How can a small protein cover a surface where greasy side chains lie among charged ones? This site on a DUF222 domain-containing protein from an unclassified Arthrobacter poses that problem: burying nonpolar surface is favorable, but stripping water from a charge is costly unless it finds a partner.

Target sequence: MAPVGGLDAAQVLDTLKDIDEARSWLDAQEAKVVTRALDLQTEHTRHDPRDWGYEKTVTASEVSAALHIPERTAGFLVEHSTLLTRYCPATLEALEAGKLSKRHAWAVVEEATSIPDTDPAVTADFEARLIDMALEPVKLFV

Starting minibinder, 78 residues: SKLSEEDIKEARKWIEEGIEFIEEIVKLEPEYKKYQAKRYKYLKKMKKKKDFTPSEYIRVYIIYKYAKALLEAIEKHQ

The two are predicted to dock like this:
Amino acid sequence: MAPVGGLDAAQVLDTLKDIDEARSWLDAQEAKVVTRALDLQTEHTRHDPRDWGYEKTVTASEVSAALHIPERTAGFLVEHSTLLTRYCPATLEALEAGKLSKRHAWAVVEEATSIPDTDPAVTADFEARLIDMALEPVKLFV
Amino acid sequence: SKLSEEDIKEARKWIEEGIEFIEEIVKLEPEYKKYQAKRYKYLKKMKKKKDFTPSEYIRVYIIYKYAKALLEAIEKHQ
């Protein structure tokens, strides 16, 4: 990669796009890793019923310590990462590919997982339509 | 910061169609009634208004688009 001081105006914008796509890829990996951390915690407590129900709290505390972020922030990260990874595979793929920002991915996940899960085919189709809406050009208010 | 007459007409269209979409969703799948309740009430409230703030305009649009997307998904898998 050329040094930053050597980038011309077009190269600066292309580089910002590359950075944004890389950030989205990293966000997808983080979501997968955080979900795996919860899976491991759940597996550890599966044989001890006294600890059932605390897996997310323990995981959030561990994530908080590892990333040096507040526990509330880590709790949100555990919740959203889990919803994305377990229930929104199309959204996770789009985030990983750099097609969505994390902000848009969270919006899709929140909406797609808020409906009753009475028919997985309906839920998957709804998720796909929400992704398409998130990819539409953003228009400024007038 | 104020909406054009064309924007107001569009918002009214989205309100009317959004209400119809939500009513059809609940008719086809009664279990979605709880999910739709806040959005349905909001559109009914907006239907009574003559003008909209930019925030109201966007929220009406989003509710309309979500209702349309969900109804289309339900109908495809009937």

All structures and binding effects here are computed predictions, not laboratory measurements. Each candidate makes replacements in the parent, the best binder so far.

## Candidate 1: I74F

Binder I74, in helix 3, only grazes target V122. Relative to the parent, I74F makes the predicted interaction weaker. The ring rests against V122 and binder Y32 gains contacts, but binder Y35 loses target I115. That rearrangement may cost more than it returns.

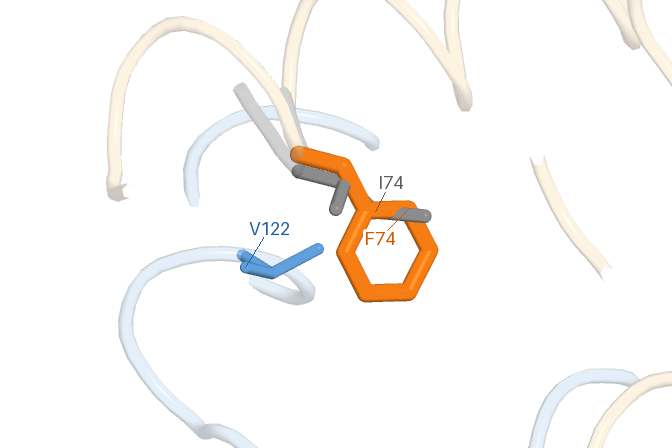
I74F beside target V122, with the old side chain gray, the new one orange and the target's residues blue. Only one of the repeated predictions is pictured each time, with dashes for its possible hydrogen bonds; a bond that most other predictions lack is treated as absent in the text.

## Candidate 2: A73R

Binder A73, in helix 3, sits against target D125 and F126. The A73R variant's predicted affinity sinks far below the parent's. No reliable bound arrangement emerges. Arginine could in principle pair with D125, but probably cannot fit where a methyl group sits.

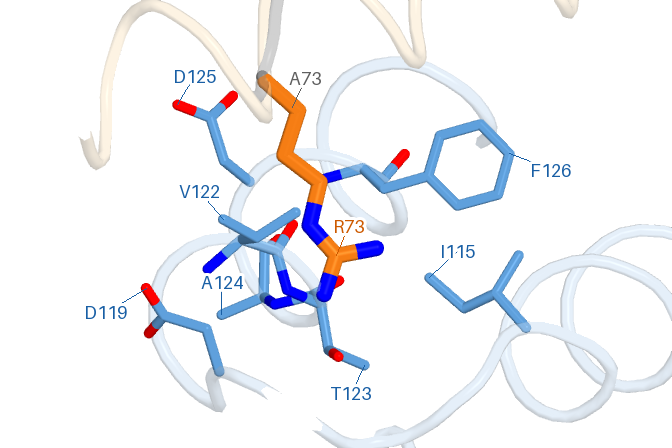
A73R overlaid on the parent's pose, near target V122, D125 and F126.

## Candidate 3: Y32E

Binder Y32, in helix 2, lies against target P116. Y32E is predicted to leave a much poorer binder than the parent. Its placement becomes uncertain. Aromatic rings stack well on proline, and a charged carboxylate is likely a poor substitute.

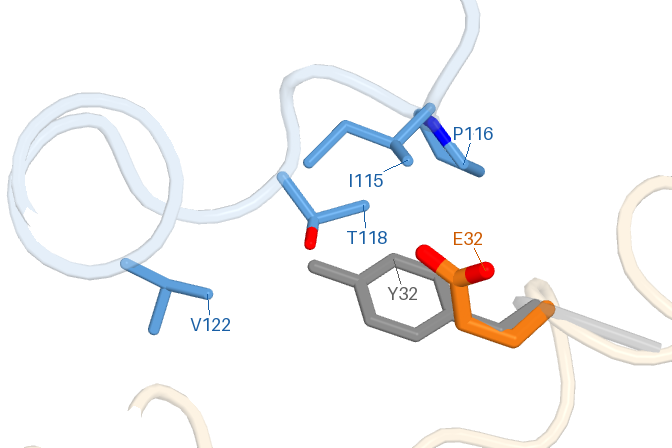
Y32E overlaid on the parent's pose, near target I115 and P116.

## Candidate 4: L3P

Binder L3, in the N-terminal loop, has no consistent target contact. In comparison to the parent, the binder carrying L3P shows a gain in computed affinity and becomes the new parent. Proline makes no steady contact either, so contacts do not explain the gain; its ring may restrain the loop.

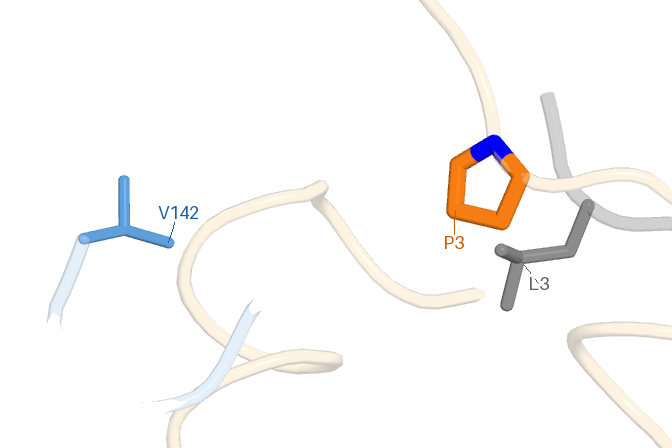
L3P with target V142.

## Candidate 5: A73R

A73R returns in the new parent, where binder A73 still meets target D125 and F126. On this prediction, it would make binding far weaker. Again no dependable complex appears, suggesting that the altered loop does nothing to relieve crowding here.

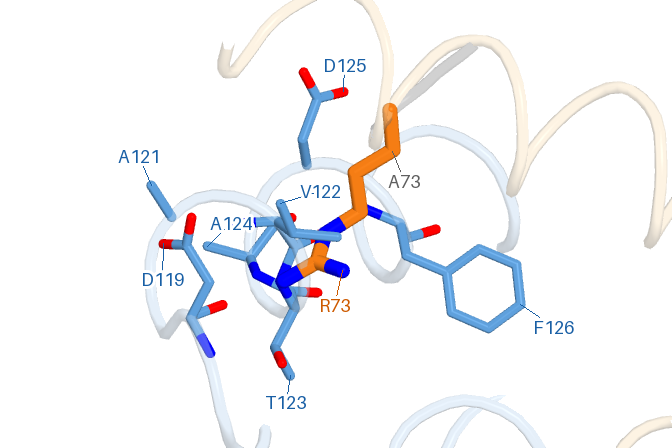
A73R superimposed on the parent's pose, beside target V122, D125 and F126.

## Candidate 6: L70P

Binder L70, in helix 3, nestles against target I115 and F126. Modelled binding after L70P is much weaker than the parent's, with no clear docking position. Proline lacks the backbone NH needed for helical hydrogen bonding, so it probably distorts the helix while also removing leucine's nonpolar contacts.

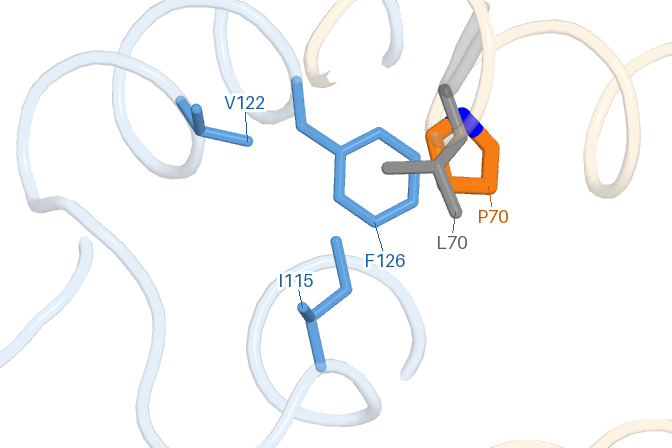
L70P with target I115, V122 and F126.

## Candidate 7: Y35I+Y66V

Binder Y35, in helix 2, touches target S114 and I115; binder Y66, in helix 3, touches target E111, L130 and M133. Relative to the parent, Y35I+Y66V makes the predicted interaction weaker. I35 keeps only I115, while V66 trades L130 for target F126. Smaller, branched side chains may fill the interface less well, though neither replacement can be blamed alone.

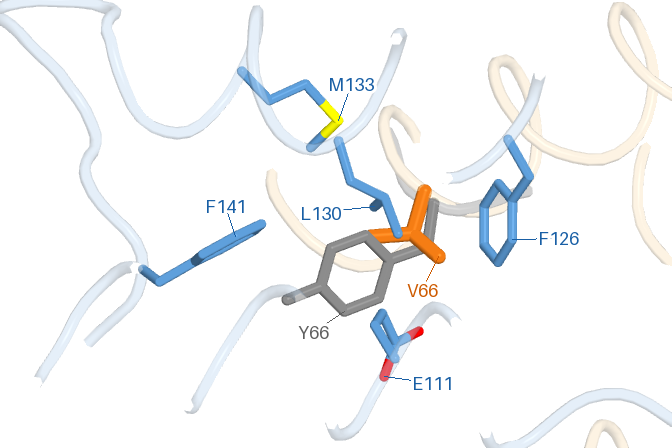
Y66V with target E111, F126, L130 and M133.

## Candidate 8: Y35I+R39E

Binder Y35 contacts target S114 and I115, and R39, one helical turn along, forms a salt bridge with target E111. The Y35I+R39E variant's expected affinity falls far below the parent's. It cannot be placed reliably. Turning an attractive charge pair into a repulsive one is a plausible cause, but R39E is not tested alone.

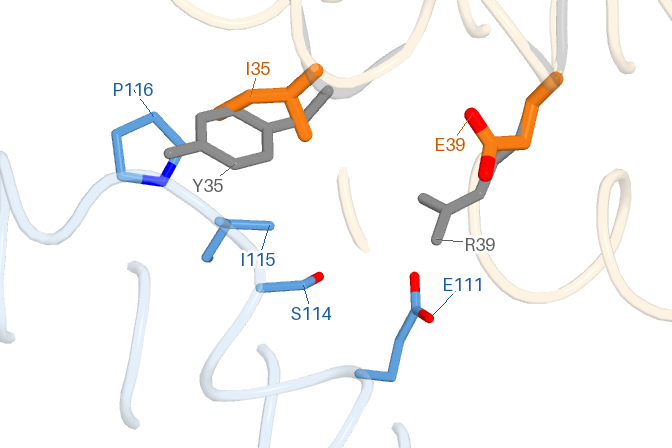
Y35I+R39E overlaid on the parent's pose, near target E111, S114 and I115.

## Candidate 9: Y57F

Binder Y57, in helix 3, brushes target K139. Against the parent, Y57F is predicted to give a poorer binder. Both F57 and binder D7 now contact target F141, which does not explain the loss. Perhaps the missing hydroxyl suits the surroundings of the lysine.

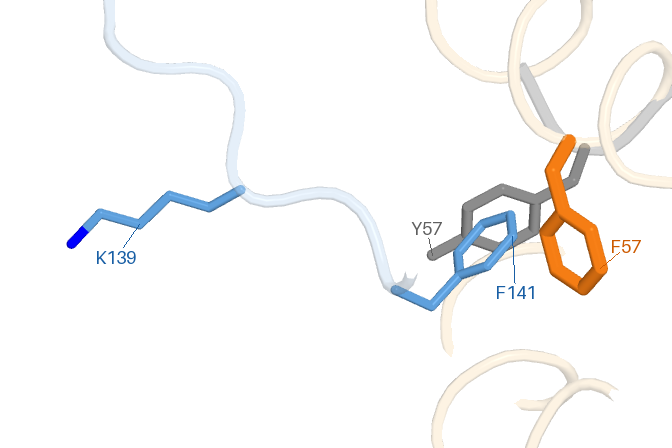
Y57F with target K139 and F141.

## Candidate 10: Y35V+L70V

Binder Y35 and L70 share target I115, and also reach target S114 and F126, respectively. Compared with the parent, the binder carrying Y35V+L70V shows a large loss of predicted affinity. No convincing complex forms. Valine is shorter and less comfortable in helices, so the pair may leave gaps or loosen the fold.

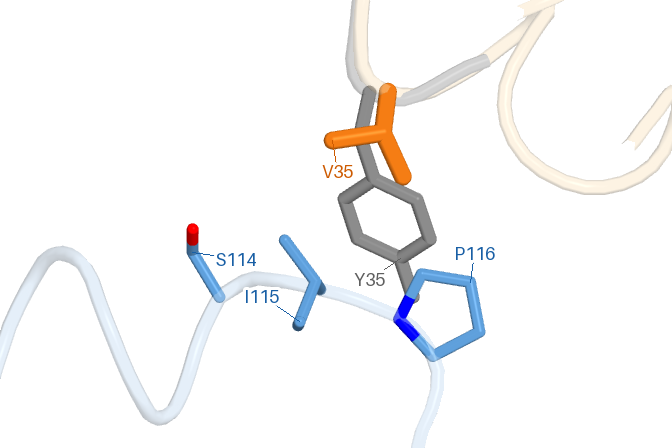
Y35V superimposed on the parent's pose, beside target S114, I115 and P116.

## Candidate 11: A73L

Leucine replaces binder A73, which abuts target D125 and F126. On this prediction, A73L would make binding far weaker than the parent's. The bound geometry is unresolved. Since nonpolar leucine fares as badly as charged arginine, size is the likelier obstacle.

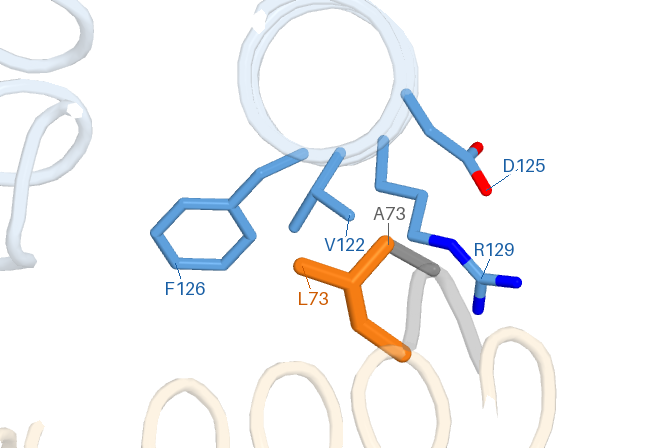
A73L among target V122, D125, F126 and R129.

## Candidate 12: H77W

Binder H77, at the end of helix 3, touches target A121, V122 and D125, and hydrogen-bonds to D125. Computed binding after H77W is much weaker than the parent's. Tryptophan keeps all these interactions, so they leave the loss unexplained. Having the same partners need not mean fitting equally well.

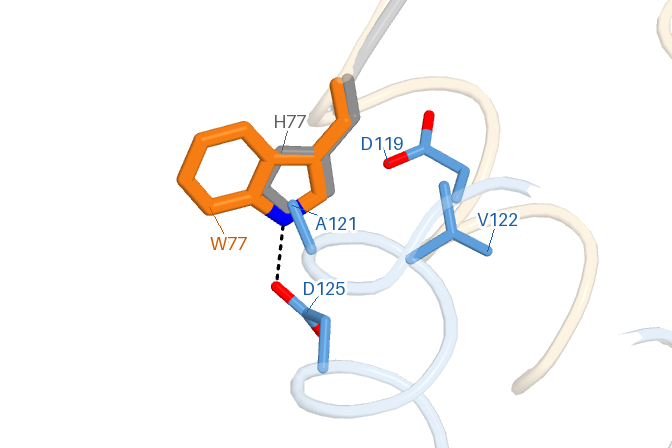
H77W with target A121, V122 and D125.

## Candidate 13: Y32L

Binder Y32 leans on target P116. Relative to the parent, Y32L makes the modelled interaction far weaker. Leucine meets target I115 instead, and binder Y35 loses target S114. Together with Y32E, this suggests that the broad ring matters, beyond simply being nonpolar.

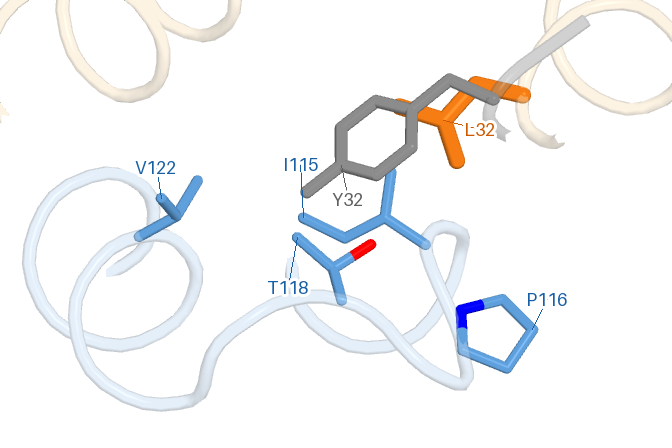
Y32L with target I115 and P116.

## Candidate 14: E31V

Binder E31, in helix 2, makes only glancing contact with target P116 and T118. The E31V variant's predicted affinity rises above the parent's, and the replacement is carried forward. Valine settles against P116, while binder Y32 adds target I115. A nonpolar side chain probably covers the proline more cheaply than a carboxylate that must shed water.

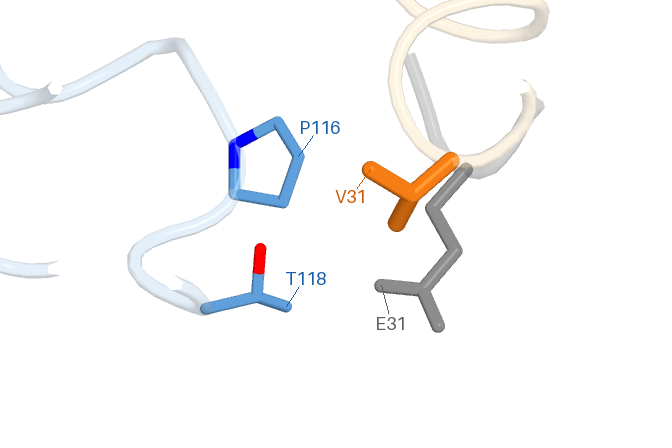
E31V with target P116 and T118.

## Candidate 15: V31A+A73L

Binder V31 covers target P116, and binder A73 faces target D125 and F126. Against the parent, V31A+A73L is predicted to leave a much poorer binder, with no trustworthy placement. A73L alone was enough for such a loss earlier, so this says little about V31A.

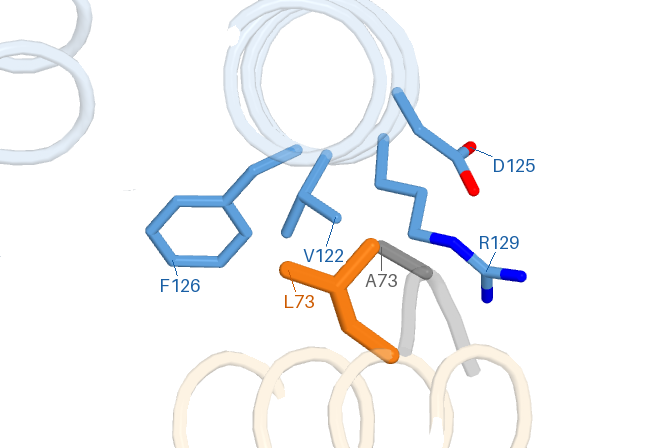
A73L beside target V122, D125, F126 and R129.

## Candidate 16: S1N+I58N

Binder S1, in the N-terminal loop, touches target V142. Binder I58, in helix 3, meets target F141 in the starting design but has no steady contact in this parent. Compared with the parent, the binder carrying S1N+I58N shows a gain in predicted affinity, and both replacements are kept.

N1 only skims target F141 and V142, whereas N58 lies against target L140 and F141 and hydrogen-bonds to the F141 backbone. Loops often leave backbone groups free to pair with an amide, which may explain the gain, though the two replacements are not tested separately.

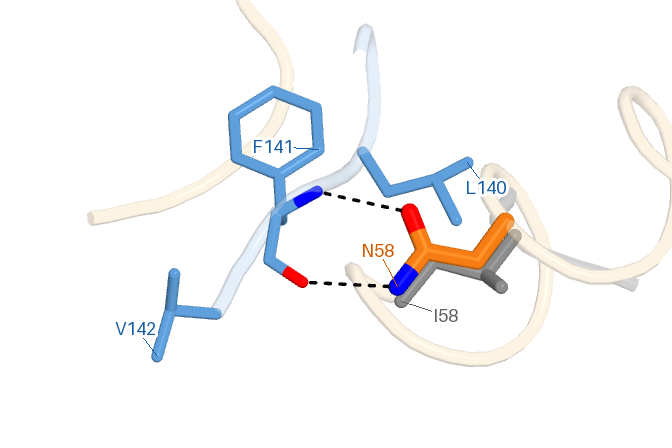
I58N with target L140, F141 and V142.

## The resulting design

Candidate 16 is the best overall. It carries S1N+L3P+E31V+I58N and is predicted to bind far better than the start, with a confidently modelled interface.

Final sequence: NKPSEEDIKEARKWIEEGIEFIEEIVKLEPVYKKYQAKRYKYLKKMKKKKDFTPSEYNRVYIIYKYAKALLEAIEKHQ

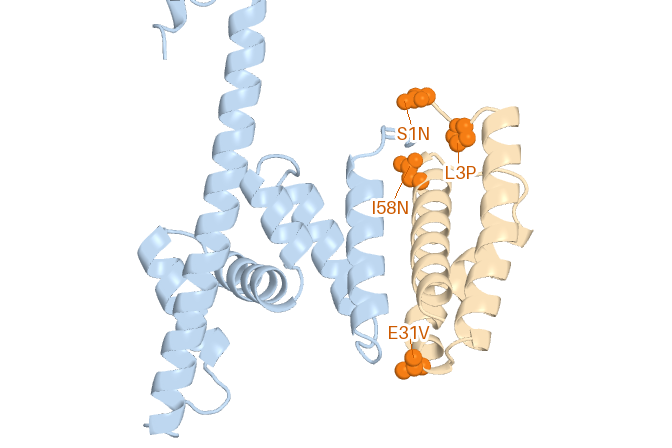
The final complex, with the target pale blue, the binder pale orange and the side chains from S1N+L3P+E31V+I58N as orange spheres.

## What this target wants

The predictions favor a closely fitted nonpolar center: binder A69, L70 and A73 around target F126, with a small side chain at 73. Beside it, they favor tyrosines at binder positions 32, 35 and 66, which together cover target I115, P116, L130 and M133, and a compact nonpolar residue at 31 against target P116.

Around that center, the favored design gives the target's charges partners. Binder R39, K65, E72 and K76 pair with target E111, E136, R129 and D125, respectively, although none of these bridges is tested in isolation. Binder H77 also hydrogen-bonds to D125. At the target's terminal loop, binder P3, Y57 and N58 gather around F141, with the amide of N58 reaching its backbone.

The predictions argue against bulk at binder position 73, proline at 70, tryptophan at 77, phenylalanine at 57 or 74, and losing the ring at 32. From paired replacements, they also discourage shrinking Y35 while either shrinking Y66 or L70 or reversing the charge of R39.